# A nanobody on the helical face of a PH domain, swap by swap

The target is a YokE-like PH domain-containing protein from Actinomycetospora. The binder, a nanobody, covers a surface centered on helical residues Glu131, Asp134, Leu135, Thr137 and Trp138. Around them lie Asp51 on a strand and Glu47, Ile50 and Ile141 in loops. It is a mixed surface: Trp138 and Leu135 offer a greasy center, with acidic residues around it.

Every verdict on binding here comes from a computed estimate of the interface, and the structures are modelled too; nothing has been measured.

Target sequence: MPSMAHPIRHGSTTPDHPRRPHPLSARLPRFDETVQYDVIRDSLMPEEQIDGVYASDSAIALCGITNRRVILLDTAFPGGRAALITAPYSRITTVAYVSTEDDPIFSRTVAIQIGRTFYEVTCRGEQQAAEIHDLITWHLID

Starting nanobody, the first template: DVQLQASGGGSVQAGGSLRLSCVASQNGIEYMPMGWYRQVPGSQRERVALIFKDSISYAGSVEGRFTISRDNAKNSIYLQMNNLKPEDSAVYYCRAVRGSDYWGQGTQVTVSS

The two are predicted to dock like this:
Amino acid sequence: MPSMAHPIRHGSTTPDHPRRPHPLSARLPRFDETVQYDVIRDSLMPEEQIDGVYASDSAIALCGITNRRVILLDTAFPGGRAALITAPYSRITTVAYVSTEDDPIFSRTVAIQIGRTFYEVTCRGEQQAAEIHDLITWHLID
Amino acid sequence: DVQLQASGGGSVQAGGSLRLSCVASQNGIEYMPMGWYRQVPGSQRERVALIFKDSISYAGSVEGRFTISRDNAKNSIYLQMNNLKPEDSAVYYCRAVRGSDYWGQGTQVTVSS
Repeated sequence: MPSMAHPIRHGSTTPDHPRRPHPLSARLPRFDETVQYDVIRDSLMPEEQIDGVYASDSAIALCGITNRRVILLDTAFPGGRAALITAPYSRITTVAYVSTEDDPIFSRTVAIQIGRTFYEVTCRGEQQAAEIHDLITWHLID
Repeated sequence: DVQLQASGGGSVQAGGSLRLSCVASQNGIEYMPMGWYRQVPGSQRERVALIFKDSISYAGSVEGRFTISRDNAKNSIYLQMNNLKPEDSAVYYCRAVRGSDYWGQGTQVTVSS
């Protein structure tokens, strides 16, 4: 049990509330764990500031949103590897809500298009997905 | 659907201060990105400041002089503008994103030499 290690996880395994417009949640904070926040904070460039850090149930384990870029931890990178992907907003063309037929919670998943690739972030709840969508939308117009 | 009402603009001498206010029609403003843009005629809008929950960021040109803040009970954000310069003269727009973009009507700030 390496207490100093920061395990990469695929996010939550099951939905924890029904699919509906429930914008206010009394659940846990949007940052899932201090360790994930510290990883993003420690990788920032000078004068870079974090807007949010989100855990995900998909192959993307972590989504960080800053005033300069989106940072994704991809645990399914080719060759059985993990990759820390950085995408400045100039390389992001689309942010979209997606639904899955196996998940009754619509809008828990946001797809971020970097180049020609969509990266899916499946949040713990609809509020977190809305926050990612809205933060990226804020930055794409700039 | 979010409606934004910006106010607090005016004329001041260089070195002076102004405080802008933006009132939103919806609750829960800490959960949506909100902030200020400014525009000089003939130019693109320039981002000035963003507030989202506990995160705040500024354009480099205003950092240290401008302060963004939020009062959740009043559904309002504010921009305290200190040590104003003539190049800060612009129409200032409040912006929020909640699914879509929402913009206030703008408030004129004019800084004289």

Residues are numbered sequentially along each chain. In the starting model, the binder's Pro33, Tyr37, Arg47, Leu50, Arg95 and Val97 all rest against the target's Trp138. Lys53 forms a salt bridge with Glu131, and Phe52 covers Glu131 and Leu135. One blemish is Glu63, which sits close to the target's Glu47, like charge near like.

## Leu50Asp

This variant makes one swap in CDR2, Leu50Asp. It is a far poorer predicted binder than the template, which stays unchanged. Leu50 lies against the target's Trp138. Aspartate is charged and smaller, so it probably gives up that nonpolar contact, though the variant's own placement is too uncertain to read.

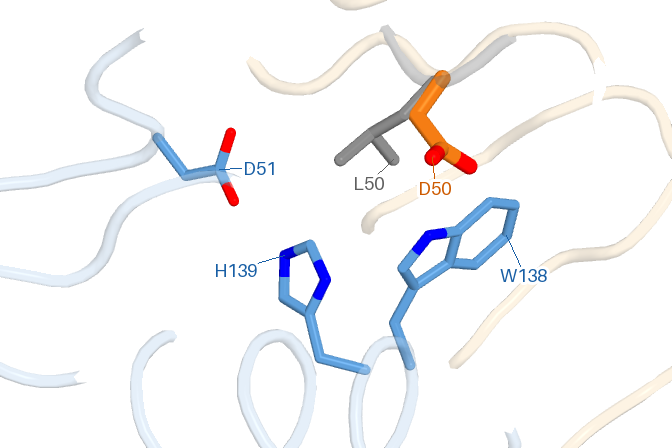
Leu50Asp laid onto the earlier design's pose, with the old side chain gray, the new one orange and the target's Asp51, Trp138 and His139 blue. Each close-up shows one of several predicted models, with close polar atoms joined by dashes; a bond that most other predictions lack is treated as absent in the text.

## Ser55Asn and Arg95Lys

Here Ser55Asn in CDR2 joins Arg95Lys in CDR3. Together they are computed to be strongly unfavorable, and neither is kept. Ser55 hydrogen-bonds through its side chain to the backbone of Ile50 and touches Asp51; Arg95 bonds to the backbone of Trp138 and lies against Trp138 and Ile141. Asparagine's larger side chain may fit poorly at position 55, but the pair leaves the blame unassigned.

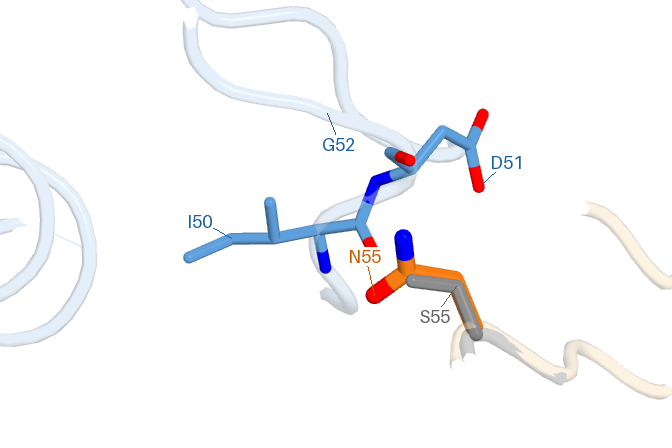
Ser55Asn laid onto the earlier design's pose, beside the target's Ile50, Asp51 and Gly52.

## Gly99Arg

The single swap is Gly99Arg, in CDR3. It is computed to be neutral, about level with the template, so it is not carried forward. The backbone of residue 99 keeps its hydrogen bond to the target's Asp134. The modelled pose shifts, and the binder's Arg47 gains a hydrogen bond to His139. The contacts do not show why this gain brings no predicted improvement.

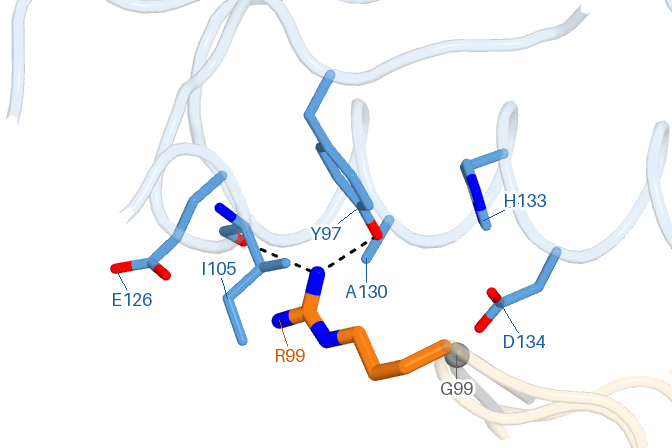
Gly99Arg, with the target's Tyr97, Ile105, Glu126, Ala130, His133 and Asp134.

## Lys53Asp and Asp101Val

Two loops change at once: Lys53Asp in CDR2 and Asp101Val in CDR3. The variant is a far poorer predicted binder, and the template holds. Lys53 makes the salt bridge with the target's Glu131, while Asp101 only grazes Ile141. Reversing the charge at 53 would set acid against acid, a likely cause of trouble, but the effect of Asp101Val is not separated from it.

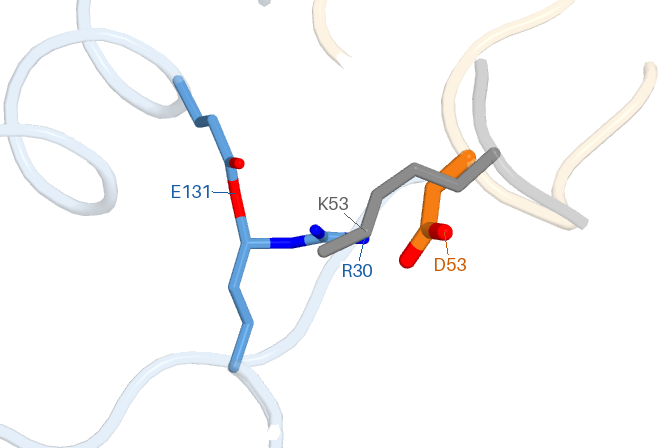
Lys53Asp laid onto the earlier design's pose, with the target's Arg30 and Glu131.

## Gly99Arg and Asp101Pro

Gly99Arg returns, now with Asp101Pro, also in CDR3. This variant is a better predicted binder than the template, and both swaps are carried forward. Residue 99 keeps its backbone hydrogen bond to Asp134, and Pro101 now rests on the target's Thr137. The pose shifts again: the side chains of Tyr37 and Arg47 gain hydrogen bonds to the backbones of Trp138 and His139. Since Gly99Arg alone was neutral, the gain seems to need Pro101, perhaps because proline replaces a charge with a nonpolar surface.

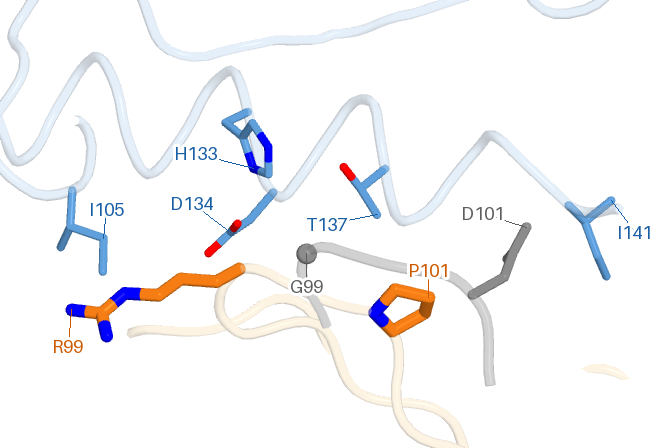
Gly99Arg and Asp101Pro, with the target's Ile105, His133, Asp134, Thr137 and Ile141.

## Gly35Met

The new template receives one swap in CDR1, Gly35Met. It is computed to be strongly unfavorable and is dropped. Gly35 makes only slight contact with the target's Trp138. Methionine is nonpolar, which should suit a tryptophan, so the likelier problem is its size in a place where glycine has no side chain.

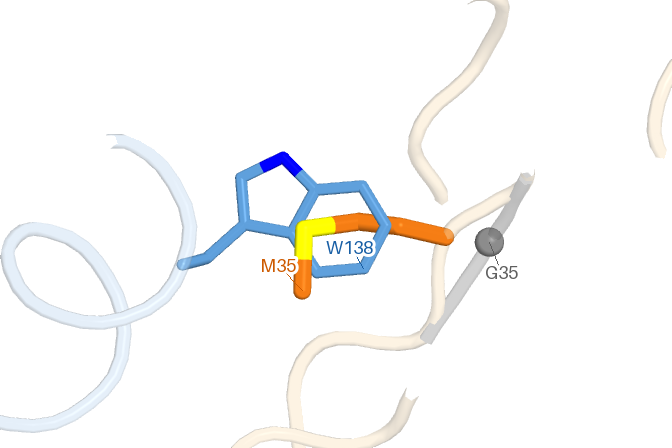
Gly35Met laid onto the earlier design's pose, with the target's Trp138.

## Arg99Phe

Arg99Phe replaces a residue the template has only just acquired. A far poorer predicted binder results, and Arg99 stays. In the template, this residue's backbone bonds to the target's Asp134. Phenylalanine brings a bulky, uncharged ring close to that acid, which may be a poor match. Loss of charge alone is a weak explanation, because glycine and arginine ranked about equally here in the starting design.

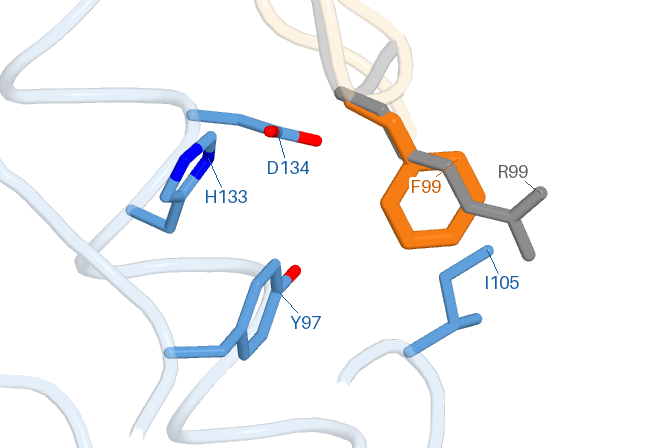
Arg99Phe laid onto the earlier design's pose, with the target's Tyr97, Ile105, His133 and Asp134.

## Arg98Ile

The neighboring CDR3 residue changes here, as Arg98Ile. The swap is computed to be strongly unfavorable, and the template is unchanged. Arg98 has only marginal contact with the target's Asp134, so little visible contact is at stake. Still, isoleucine removes a positive charge near an acid, and that lost attraction may contribute.

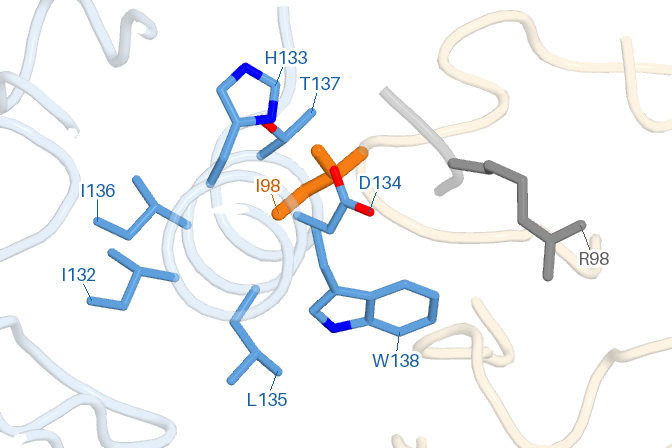
Arg98Ile laid onto the earlier design's pose, with target residues Ile132 to Trp138.

## Gly35Tyr and Arg98Ser

Gly35Tyr in CDR1 is paired with Arg98Ser in CDR3. Compared with the template, this is a far poorer predicted binder, and neither swap survives. Tyrosine puts a large ring where glycine lightly meets Trp138, and serine again removes the positive charge near Asp134. Either could do harm; the pair cannot say which does.

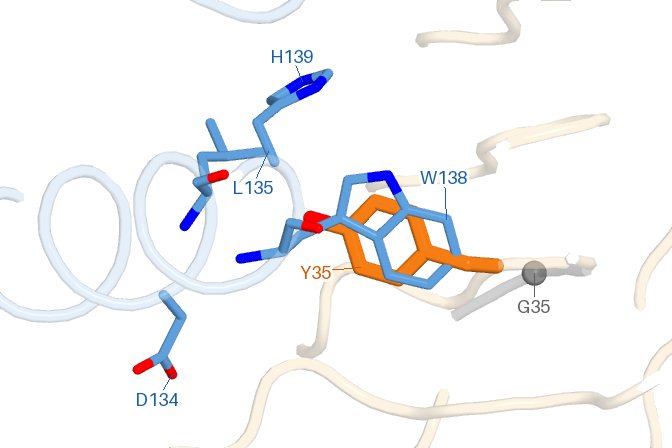
Gly35Tyr laid onto the earlier design's pose, with the target's Asp134, Leu135, Trp138 and His139.

## Arg95Met and Val97Tyr

Two central CDR3 residues change together, Arg95Met and Val97Tyr. The combination is computed to be strongly unfavorable, so the template keeps both originals. Arg95's side chain bonds to the backbones of Trp138 and Leu140, and Val97 nestles against Asp134, Thr137 and Trp138. Methionine cannot replace arginine's hydrogen bonds, a plausible part of the loss, while the larger Tyr97 may add crowding.

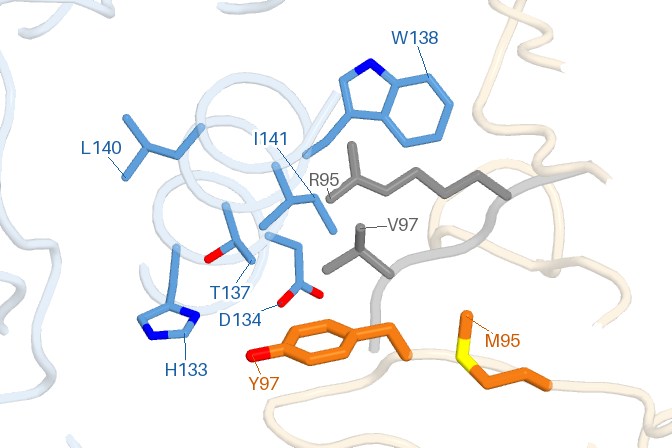
Val97Tyr and Arg95Met, with the target's His133, Asp134, Thr137, Trp138, Leu140 and Ile141.

## Ile56Val and Arg99Gly

Ile56Val trims a CDR2 side chain slightly, and Arg99Gly restores the original residue in CDR3. The result is a far poorer predicted binder, and the template stands. Ile56 has only a light touch on the target's Gln49, and residue 99 supplies the backbone bond to Asp134. These contacts do not explain so large a drop, especially as glycine served at 99 in the starting design.

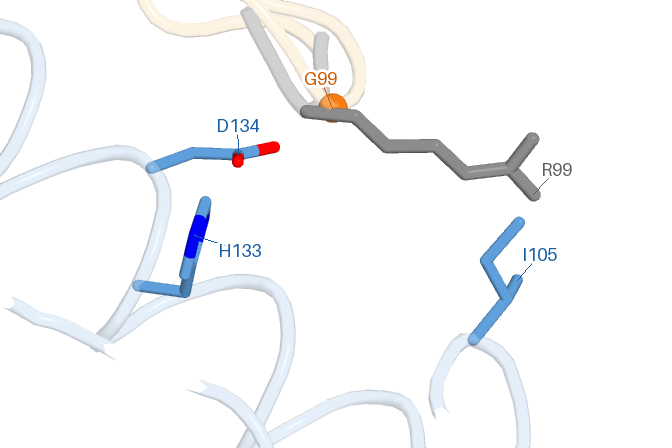
Arg99Gly laid onto the earlier design's pose, with the target's Ile105, His133 and Asp134.

## Tyr31Ser

Tyr31Ser, in CDR1, is made alone. It is a better predicted binder, and Ser31 joins the template. Tyr31 had minimal contact with Gln127; Ser31 has minimal contact with Gln127 and Glu131. Elsewhere, Arg95 gains a hydrogen bond to the backbone of Ile141, Pro101 reaches Ile141, and Trp103 meets Asp142, while Tyr37 loses its bond to Trp138 and its contact with Ile141. A smaller side chain may let the binder settle differently, but the local contacts do not prove it.

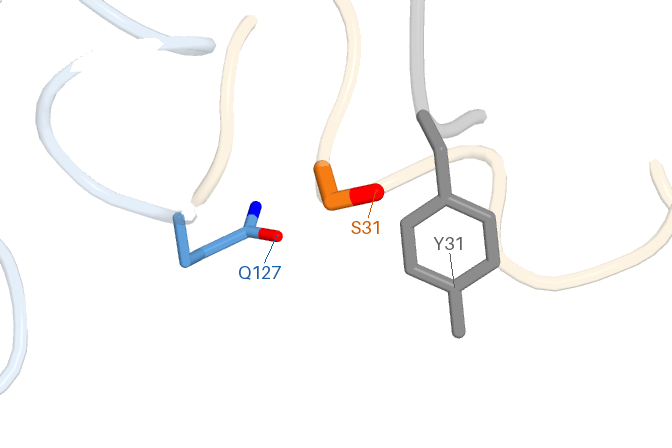
Tyr31Ser, with the target's Gln127.

## Gly35Pro and Leu50Phe

This variant combines Gly35Pro in CDR1 with Leu50Phe in CDR2. Both are rejected, since together they are computed to be strongly unfavorable. Gly35 and Leu50 both face the target's Trp138, one lightly and one firmly. Phenylalanine is nonpolar and could suit that surface, so the rigid, bulkier Pro35 is the likelier suspect, though this pair does not isolate it.

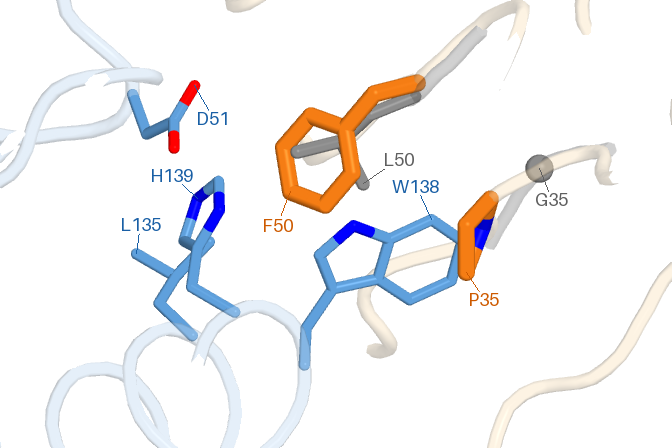
Leu50Phe and Gly35Pro laid onto the earlier design's pose, with the target's Asp51, Leu135, Trp138 and His139.

## Ser31Ile and Phe52Gly

Ser31Ile alters the recently changed CDR1 position, and Phe52Gly strips a side chain from CDR2. The pair makes a far poorer predicted binder, leaving the template as it was. Phe52 covers the target's Glu131 and Leu135, and glycine has no side chain to do so, which probably matters. Ile31 would also place a greasy group near polar Gln127 and Glu131, so its share remains open.

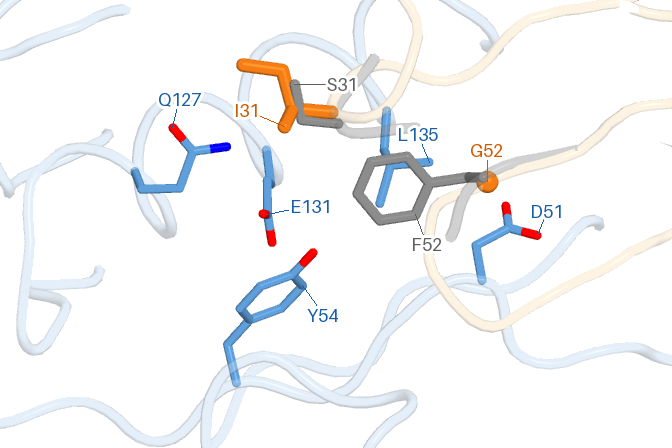
Phe52Gly and Ser31Ile laid onto the earlier design's pose, with the target's Asp51, Tyr54, Gln127, Glu131 and Leu135.

## Leu50Phe and Arg95Lys

Two swaps seen before, each in other company, now meet: Leu50Phe and Arg95Lys. The variant is a better predicted binder, and both enter the template. Phe50 still covers Trp138 and now also reaches Asp51 and Leu135, as its larger nonpolar ring plausibly allows. Lys95 keeps the hydrogen bonds to the backbones of Trp138 and Ile141. Arg47 gains a salt bridge with Asp142; Ser55 exchanges its bond to Asp51's backbone for one to Asp51 itself, and Ser57 loses contact with Gln49. The gain belongs to the pair.

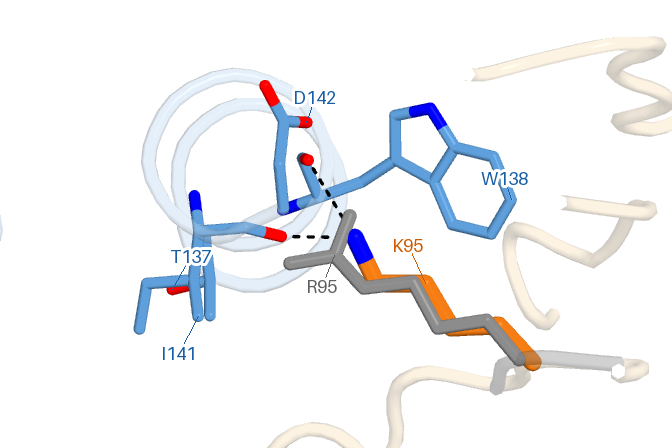
Arg95Lys, with the target's Thr137, Trp138, Ile141 and Asp142.

## Pro33Tyr and Gly35Phe

Both swaps fall in CDR1: Pro33Tyr and Gly35Phe. They are computed to be strongly unfavorable together, and the template keeps Pro33 and Gly35. Pro33 fits against the target's Asp134, Leu135 and Trp138, with Gly35 just touching Trp138. Two large rings probably overfill this space, although their effects cannot be separated.

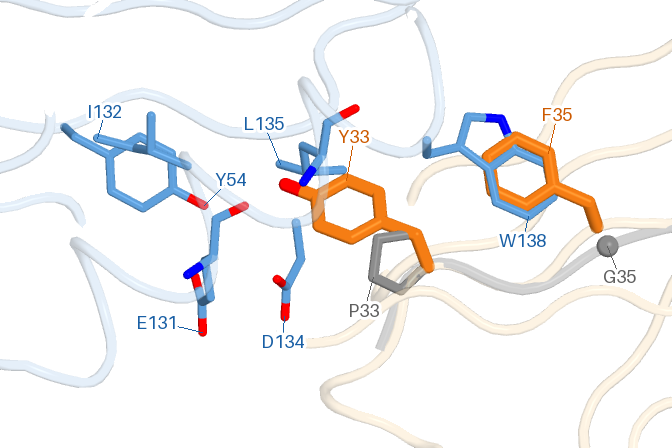
Pro33Tyr and Gly35Phe laid onto the earlier design's pose, with the target's Tyr54, Glu131, Ile132, Asp134, Leu135 and Trp138.

## The final design

The overall best is the last template, carrying Tyr31Ser, Leu50Phe, Arg95Lys, Gly99Arg and Asp101Pro. It is a far better predicted binder than the starting nanobody, and its interface is modelled with confidence.

Final nanobody: DVQLQASGGGSVQAGGSLRLSCVASQNGIESMPMGWYRQVPGSQRERVAFIFKDSISYAGSVEGRFTISRDNAKNSIYLQMNNLKPEDSAVYYCKAVRRSPYWGQGTQVTVSS

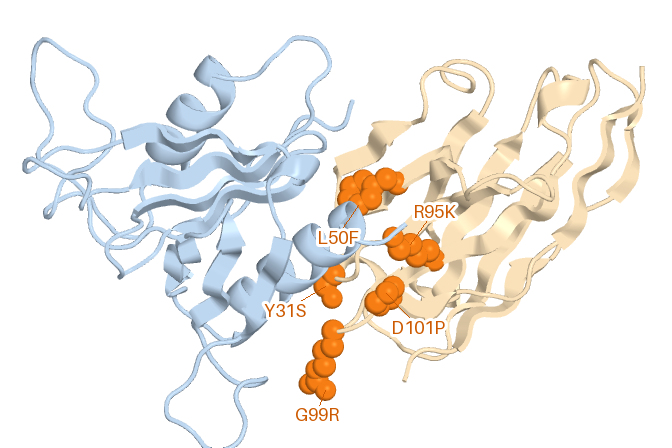
The whole final complex, with the target pale blue, the binder pale orange and the side chains that differ from the start shown as orange spheres.

## What this target wants from a binder

The predictions favor a nonpolar center over the target's Trp138 and Leu135. Position 50 carries much of it: phenylalanine does well alongside Lys95, while aspartate alone fares badly. Pro33, Phe52 and Val97 complete this patch and are best kept, though they were changed only in company. Position 35 favors glycine: methionine fails alone, and tyrosine, proline and phenylalanine all fail in pairs.

Around that center, the acidic residues favor positive charge. Lys53 pairs with Glu131, Arg47 with Asp142, and Arg98 sits near Asp134, where isoleucine alone is predicted to be costly. Position 95 wants a side chain that can hydrogen-bond to the backbones of Trp138 and Ile141; arginine and lysine both do this, though lysine's success depends on its partners.

At the edges, a small polar serine is favored at 31, and Ser55 is worth keeping for its bonds to Ile50 and Asp51. Pro101 is favored together with Arg99, whose backbone holds Asp134; phenylalanine at 99 is not. What to avoid, then, is acid at the greasy center, bulk at position 35, and lost positive charge beside the target's acids. Glu63, still close to Glu47, remains an untested place to look next.